The target is a rhodanese-like domain-containing protein from Pseudonocardiaceae bacteria. Its binding site combines glutamate-bearing helices with neighboring loops, where small residues leave the backbone exposed.

Target sequence: MQVKEIDVDGFASARDGFEVLDVRSPEEFASGHVPGAVNVPLPGLGAVAGRFAGQRVFVICQSGGRSATAARTLTAAGADATSVAGGTAGWLESGRRVDTGL

Starting minibinder, 84 residues: DEIKRKIVNLLKEAIDIIKEAERKGLSKVEIFRKLQNPMVQIHRLVKKSGDEKLREKVDDLVDEKFGKLAPVKELEKEVKKFEQ

The two are predicted to dock like this:
């Protein structure tokens, strides 16, 4: 199944009103994350993916690898999942703010 | 080429950051904070390249190896493999 993908600028414009799932480790998340993102580490995602059925969600990781995997899992569970290409690194490169902490 | 060489140098810089941080006993959160700048620069270079094959290889290294803080010896091995 193909994974829906969006670049950082498109994500920034489209995200309002939708969940942003950061699938990195808690330590990565705490070091800096997209404001309003919720940390759902990839190893535990399968157990909770069904909660997002019927929802549009954006999925982000560090560079795009893990979030593409996560988006496939979420899509198989019935979510409208879109992976953010470039990840948190791309978000930072664009000059946008991050929050720290859990 | 020149972009790949710069990425390799930044990946080696990232490994040096991890080595120093581990020697000083810094937390994983602090290690990831210190890795932000080289990862931003790697992202910029990958984007500049327009090379999707390169992007896929870099994404795998960054997410699967550096994101898990794989042992330094494994990171060095993976960067050498990427360079070749």
């Amino acid at each position: 199944m193909q994974v829906k993908e969006i670049d950082v600028d498109g994500f920034a414009s489209a995200r309002d009103g939708f969940e942003v799932l950061d699938v990195r480790s808690p330590e990565e998340f705490a070091s800096g994350h997209v404001p309003g993102a919720v940390n759902v580490p990839l190893p535990g995602l399968g157990a909770v993916a069904g909660r997002f059925a019927g929802q549009r969600v954006f999925v982000i990781c560090q560079s795009g690898g893990r979030s593409a995997t996560a988006a496939r899992t979420l899509t198989a569970a019935g979510a409208d999942a879109t992976s953010v290409a470039g990840g948190t690194a791309g978000w930072l490169e664009s000059g946008r703010r991050v929050d720290t902490g859990l | 080429d020149e972009i790949k060489r710069k990425i390799v140098n930044l990946l080696k810089e990232a490994i040096d950051i991890i080595k120093e941080a581990e020697r000083k006993g810094l937390s994983k959160v602090e290690i990831f904070r210190k890795l932000q700048n080289p990862m931003v620069q790697i992202h910029r270079l990958v984007k500049k390249s327009g090379d999707e094959k390169l992007r896929e290889k870099v994404d795998d290294l960054v997410d699967e190896k550096f994101g898990k803080l794989a042992p330094v010896k494994e990171l060095e091995k993976e960067v050498k493999k990427f360079e070749q």

Every structure and binding effect here was computed, not measured.

The binder's second helix ran from target E27, E28 and S31 across to L92 and E93. Its third helix faced the target's Q62 to R66 stretch and reached E5. The starting sequence served as the first working design.

The first design changed F to D at position 32, R to M at 33 and D to N at 59. What that did, basically, was sharply reduce predicted binding. Binder F32 had rested against target E27 and E28; aspartate gained a backbone hydrogen bond but put negative charge beside E28, a likely penalty. M33 settled against target S31, and N59 kept the hydrogen bond to target S63.

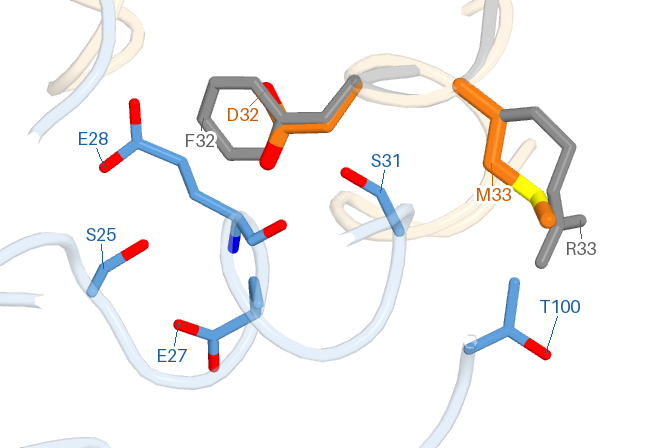
F to D at 32 and R to M at 33 near target E27, E28 and S31, with old side chains gray, new ones orange and target residues blue. These views use one predicted model apiece and draw its polar contacts as dashes; the discussion ignores those that don't recur across predictions.

Next came Q to R at position 36, M to L at 39 and K to Y at 68; the computed verdict was beneficial. R36 preserved glutamine's contacts with target S31 and L92, L39 sat more snugly against target Q62, and Y68 reached target R66, where lysine had made no lasting contact. Aromatic rings pair well with arginine, though no change was tested alone. All three entered the working design.

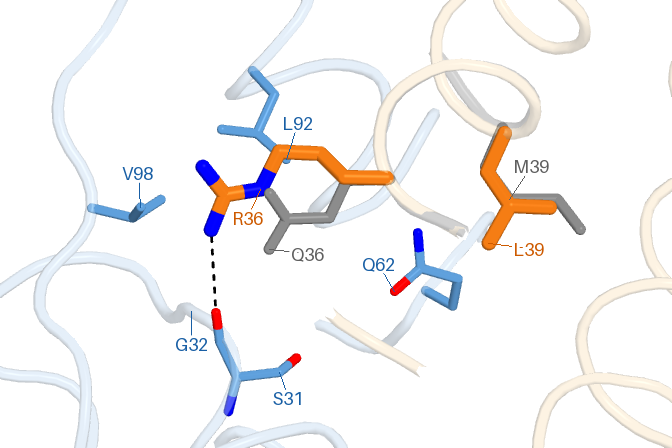
Q to R at 36 and M to L at 39, with target S31, Q62 and L92.

Where K to R at position 28, V to N at 29, V to M at 40 and V to H at 62 were made, predicted affinity plunged. The valines had supplied compact nonpolar contacts around target A30, L92 and Q62, and K28 had leaned on target E27. Larger or more polar replacements may have fit poorly, but the variant could not be placed reliably.

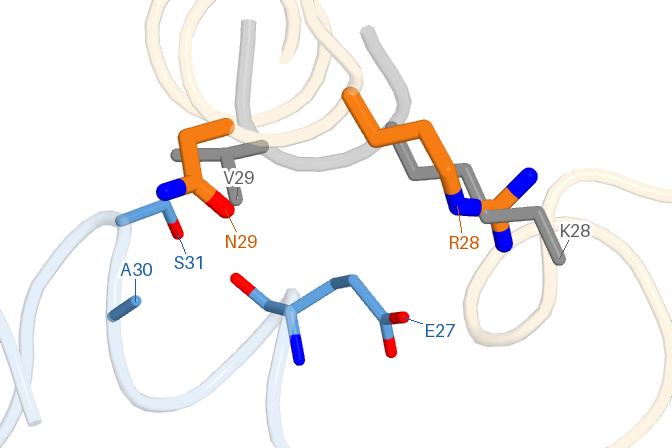
V to N at 29 and K to R at 28, with target E27, A30 and S31.

Following H to Y at position 43, R to K at 55 and G to E at 67, the modelled complex was far less stable. Its geometry was uncertain. Binder H43 had nestled against target G86, A89 and G90, where tyrosine may be too large, and R55 had formed a salt bridge with target E5.

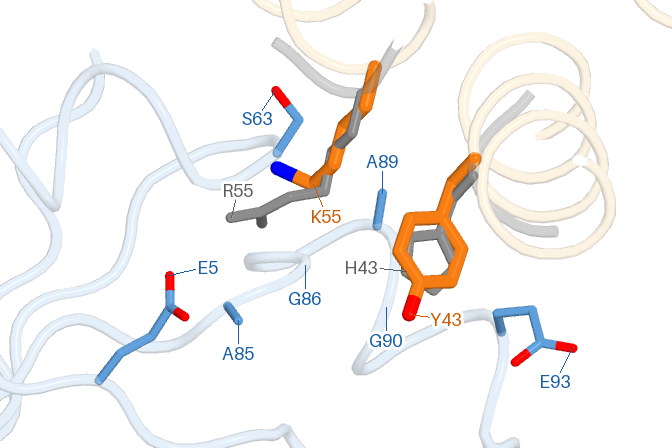
H to Y at 43 and R to K at 55, with target E5, A89 and E93.

What D to W at position 59 did was boost predicted binding. This third-helix residue traded a hydrogen bond to target S63 for broad contact across S63, G64, G65 and A85. Such small residues leave a shallow surface that probably suits tryptophan's flat ring. W59 joined the working design.

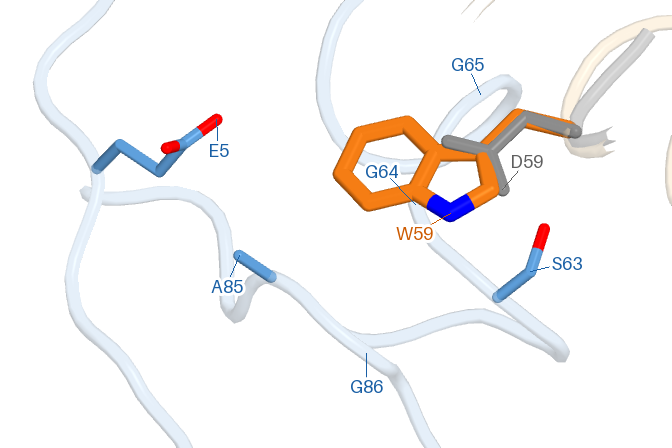
D to W at 59, with target S63, G64, G65 and A85.

For F to H at position 32, R to N at 55 and G to L at 67, the computed verdict was strongly detrimental. No dependable arrangement emerged. Replacing the ring against target E27 and E28 and the charge that paired with E5 could both have mattered.

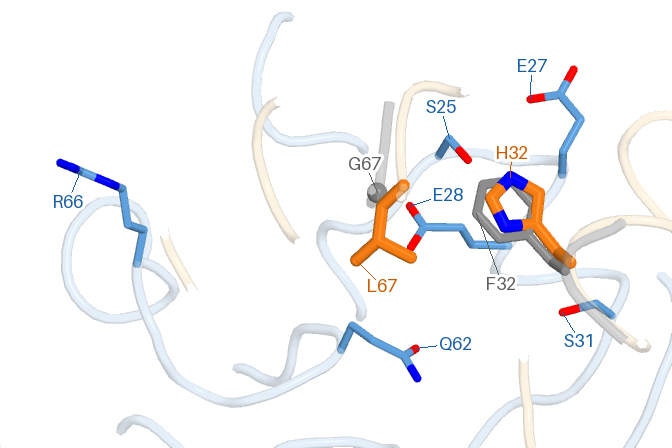
F to H at 32 and G to L at 67, with target E27, E28 and R66.

With K to L at position 28, R to G at 33 and Y to W at 68, expected affinity fell steeply. L28 still met target E27, and W68 added target S25 and P43. G33, however, largely withdrew from target S31, and glycine's flexibility may have weakened the binder's second helix.

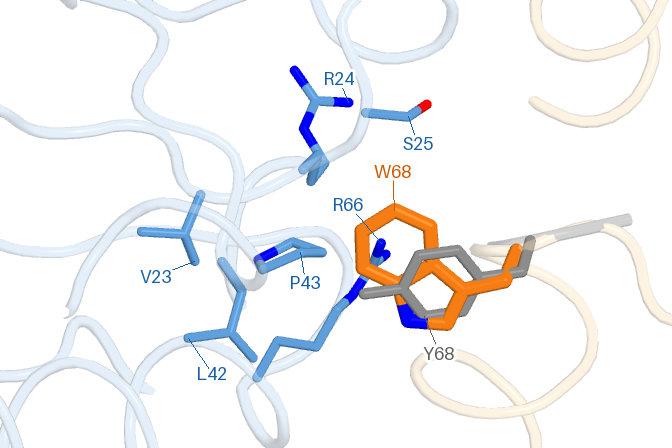
Y to W at 68, with target S25, P43 and R66.

After F to S at position 32 alone, the complex was predicted to be much less stable. Serine only grazed target E27, E28 and S31. Glutamates have nonpolar stems beneath their charged tips, and phenylalanine probably covered these as a small polar group could not.

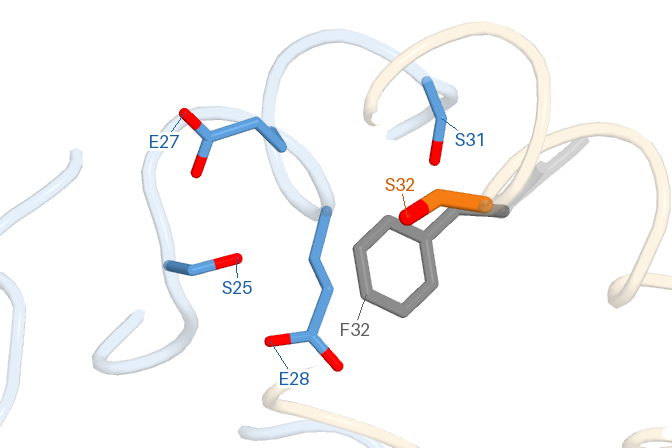
F to S at 32, with target E27, E28 and S31.

Together, K to H at position 28, R to Y at 33, R to Y at 55 and D to E at 63 greatly reduced predicted binding. E63 retained the salt bridge to target R66 and still hydrogen bonded to the adjoining loop. But Y55 gave up the bridge to target E5, Y33 loosened from target S31, and W59 lost target A85, all plausible contributors.

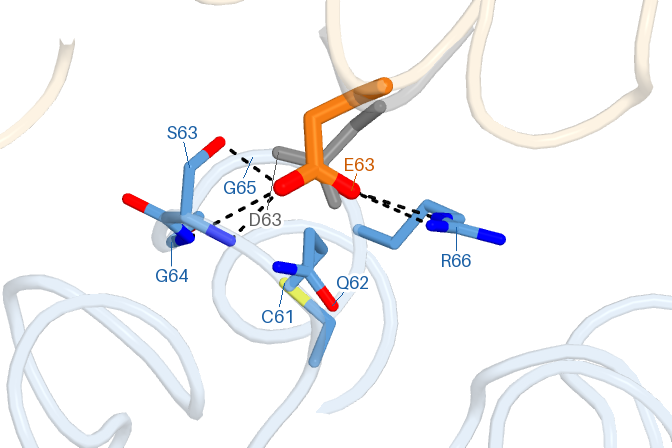
D to E at 63, with target S63, G64 and R66.

On F to I at position 32, the computed verdict was detrimental. Isoleucine kept contact with target E27 and E28 and added S31, which may explain why it cost less than serine. A branched side chain apparently could not fully replace the flat ring.

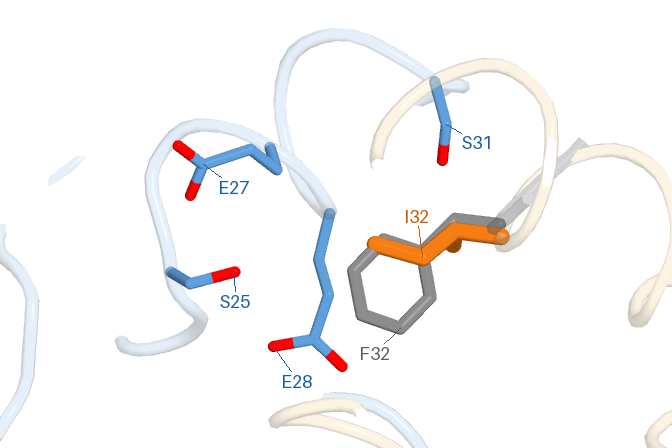
F to I at 32, with target E27, E28 and S31.

Where R to E at position 36 was made, predicted affinity was roughly preserved. Glutamate lost the hydrogen bond to the target's S31 backbone but still lay against L92, suggesting that this contact mattered more than the charge. The working design kept R36.

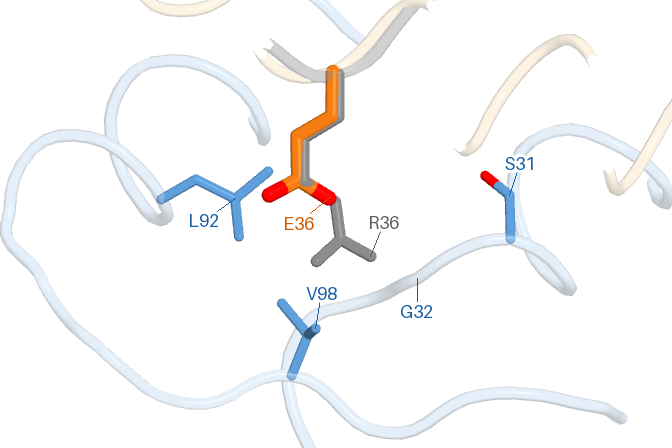
R to E at 36, with target S31 and L92.

Following R to A at position 33, K to Y at 47 and V to L at 62, the modelled complex was far less stable. Y47 lost lysine's salt bridge to target E93, L62 left target Q62, and A33 scarcely reached target S31. Binder L39, R55 and W59 also lost contacts, suggesting a wider shift in the fit.

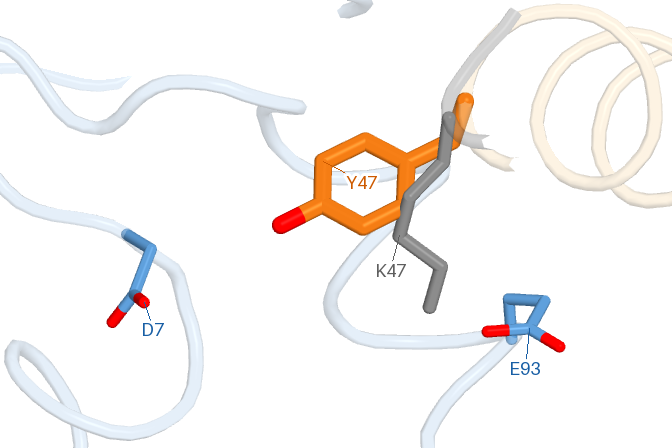
K to Y at 47, with target D7 and E93.

What R to N at position 55 did alone was cut predicted binding sharply. Short, neutral asparagine could not replace the salt bridge to target E5. Binder K47 also parted from target E93, and W59 from target A85, so arginine may help hold the whole interface in position.

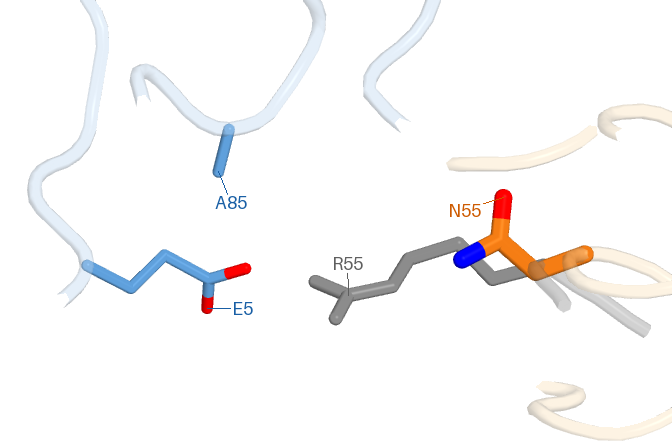
R to N at 55, with target E5 and A85.

Then came D to S at position 1, R to L at 33, H to N at 43 and E to N at 64; the computed verdict was beneficial. N43 covered less surface than histidine but stayed on target A89 and donated a hydrogen bond to E93. L33 maintained contact with target S31, N64 only brushed target R66, and S1 had no lasting partner. The new hydrogen bond is a plausible but unisolated cause. All four changes were carried forward.

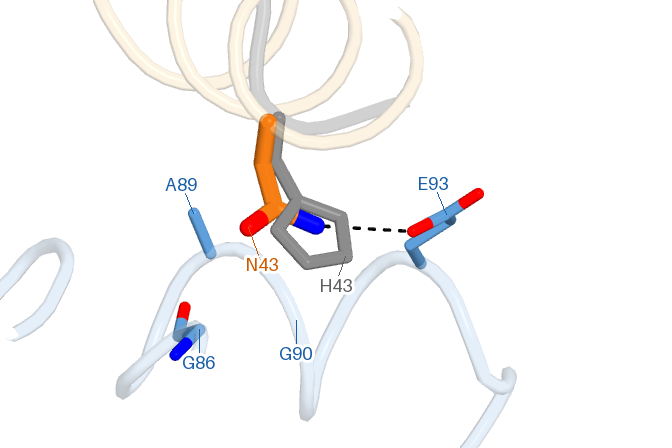
H to N at 43, with target A89 and E93.

With R to P at position 36, expected affinity dropped steeply. The hydrogen bond to target S31 vanished, as did most contact with L92. Since glutamate had lost that bond at little cost, the likelier causes were poorer packing and proline distorting the binder's second helix.

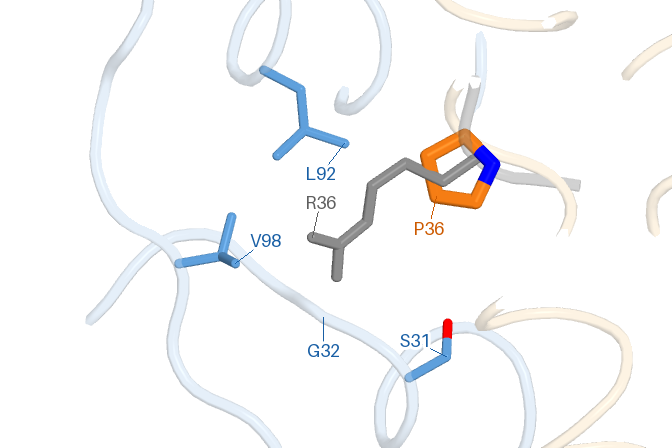
R to P at 36, with target S31 and L92.

After V to Y at position 29, R to H at 44, D to W at 63 and G to N at 67, the predicted complex was much less stable. Its arrangement was unresolved. Binder D63 had hydrogen bonded to target S63 and G65 and paired with R66, a network that bulky, uncharged tryptophan seems unlikely to reproduce.

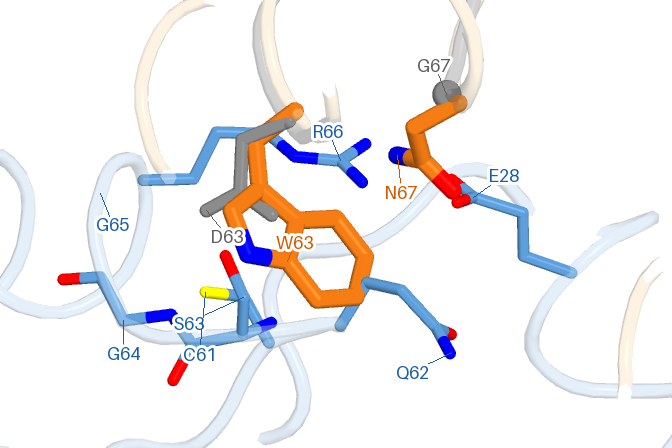
D to W at 63 and G to N at 67, overlaid on the earlier pose near target S63, G65 and R66.

What L to V at position 39, K to R at 47, R to M at 55 and G to P at 67 did was greatly reduce predicted binding. V39 stayed on target Q62, but the salt bridges to target E93 and E5 disappeared. P67 met target E28 and R66 while binder D63 and Y68 stopped resting against R66, perhaps because proline bent the third helix.

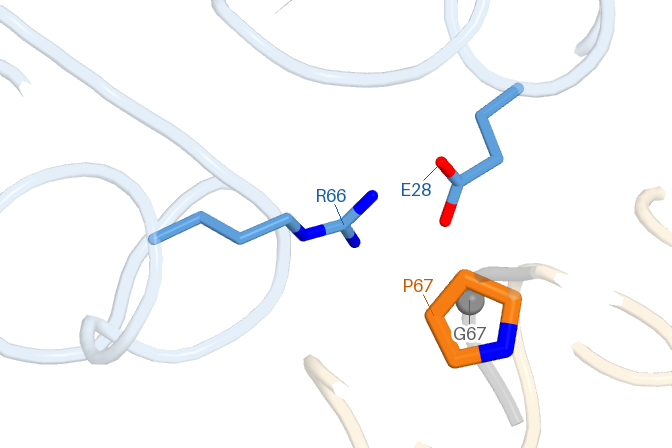
G to P at 67, with target E28 and R66.

For N to S at position 43, W to M at 59 and D to Y at 63, the computed verdict was strongly detrimental. These replaced the amide bonded to target E93, the ring over G64 and G65, and the charge facing R66. Without a trustworthy structure, the cause remained unclear.

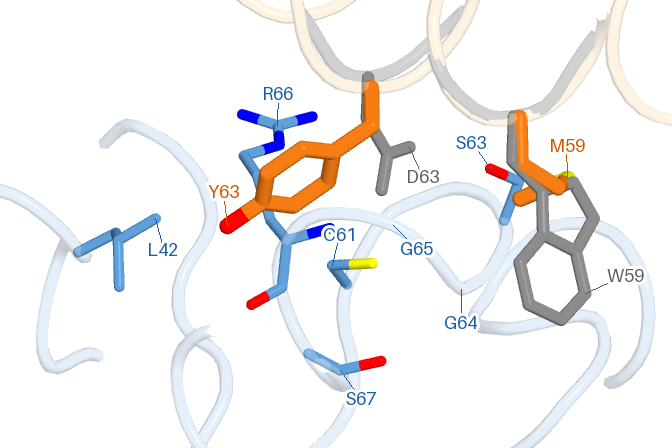
D to Y at 63 and W to M at 59, overlaid on the earlier pose near target S63, G64, G65 and R66.

The best design overall combined R36, L39 and Y68 with W59 and then S1, L33, N43 and N64. It was predicted to bind far better than the start, with a confidently modelled interface.

Final sequence: SEIKRKIVNLLKEAIDIIKEAERKGLSKVEIFLKLRNPLVQINRLVKKSGDEKLREKVWDLVDNKFGYLAPVKELEKEVKKFEQ

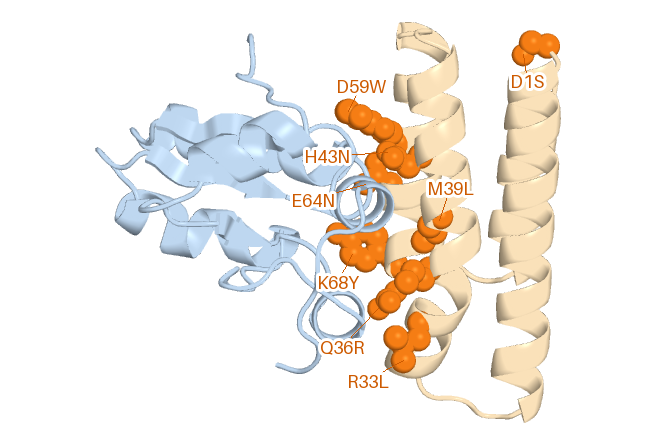
The final complex, with the target pale blue, the binder pale orange and side chains that differ from the start as orange spheres.

Against this target, the predictions most clearly favor phenylalanine at binder position 32 over target E27 and E28, tryptophan at 59 across the small residues around target G64, and arginine at 55 reaching target E5. Grouped changes give less direct support for aspartate at 63 and tyrosine at 68 beside target R66, asparagine at 43 and lysine at 47 facing target E93, and modest nonpolar side chains at 29, 39, 40 and 62. Position 36 appears to accept either charge while it reaches target L92. The predictions argue against small or acidic residues at 32, losing the salt bridges, and introducing proline or glycine into the contacting helices.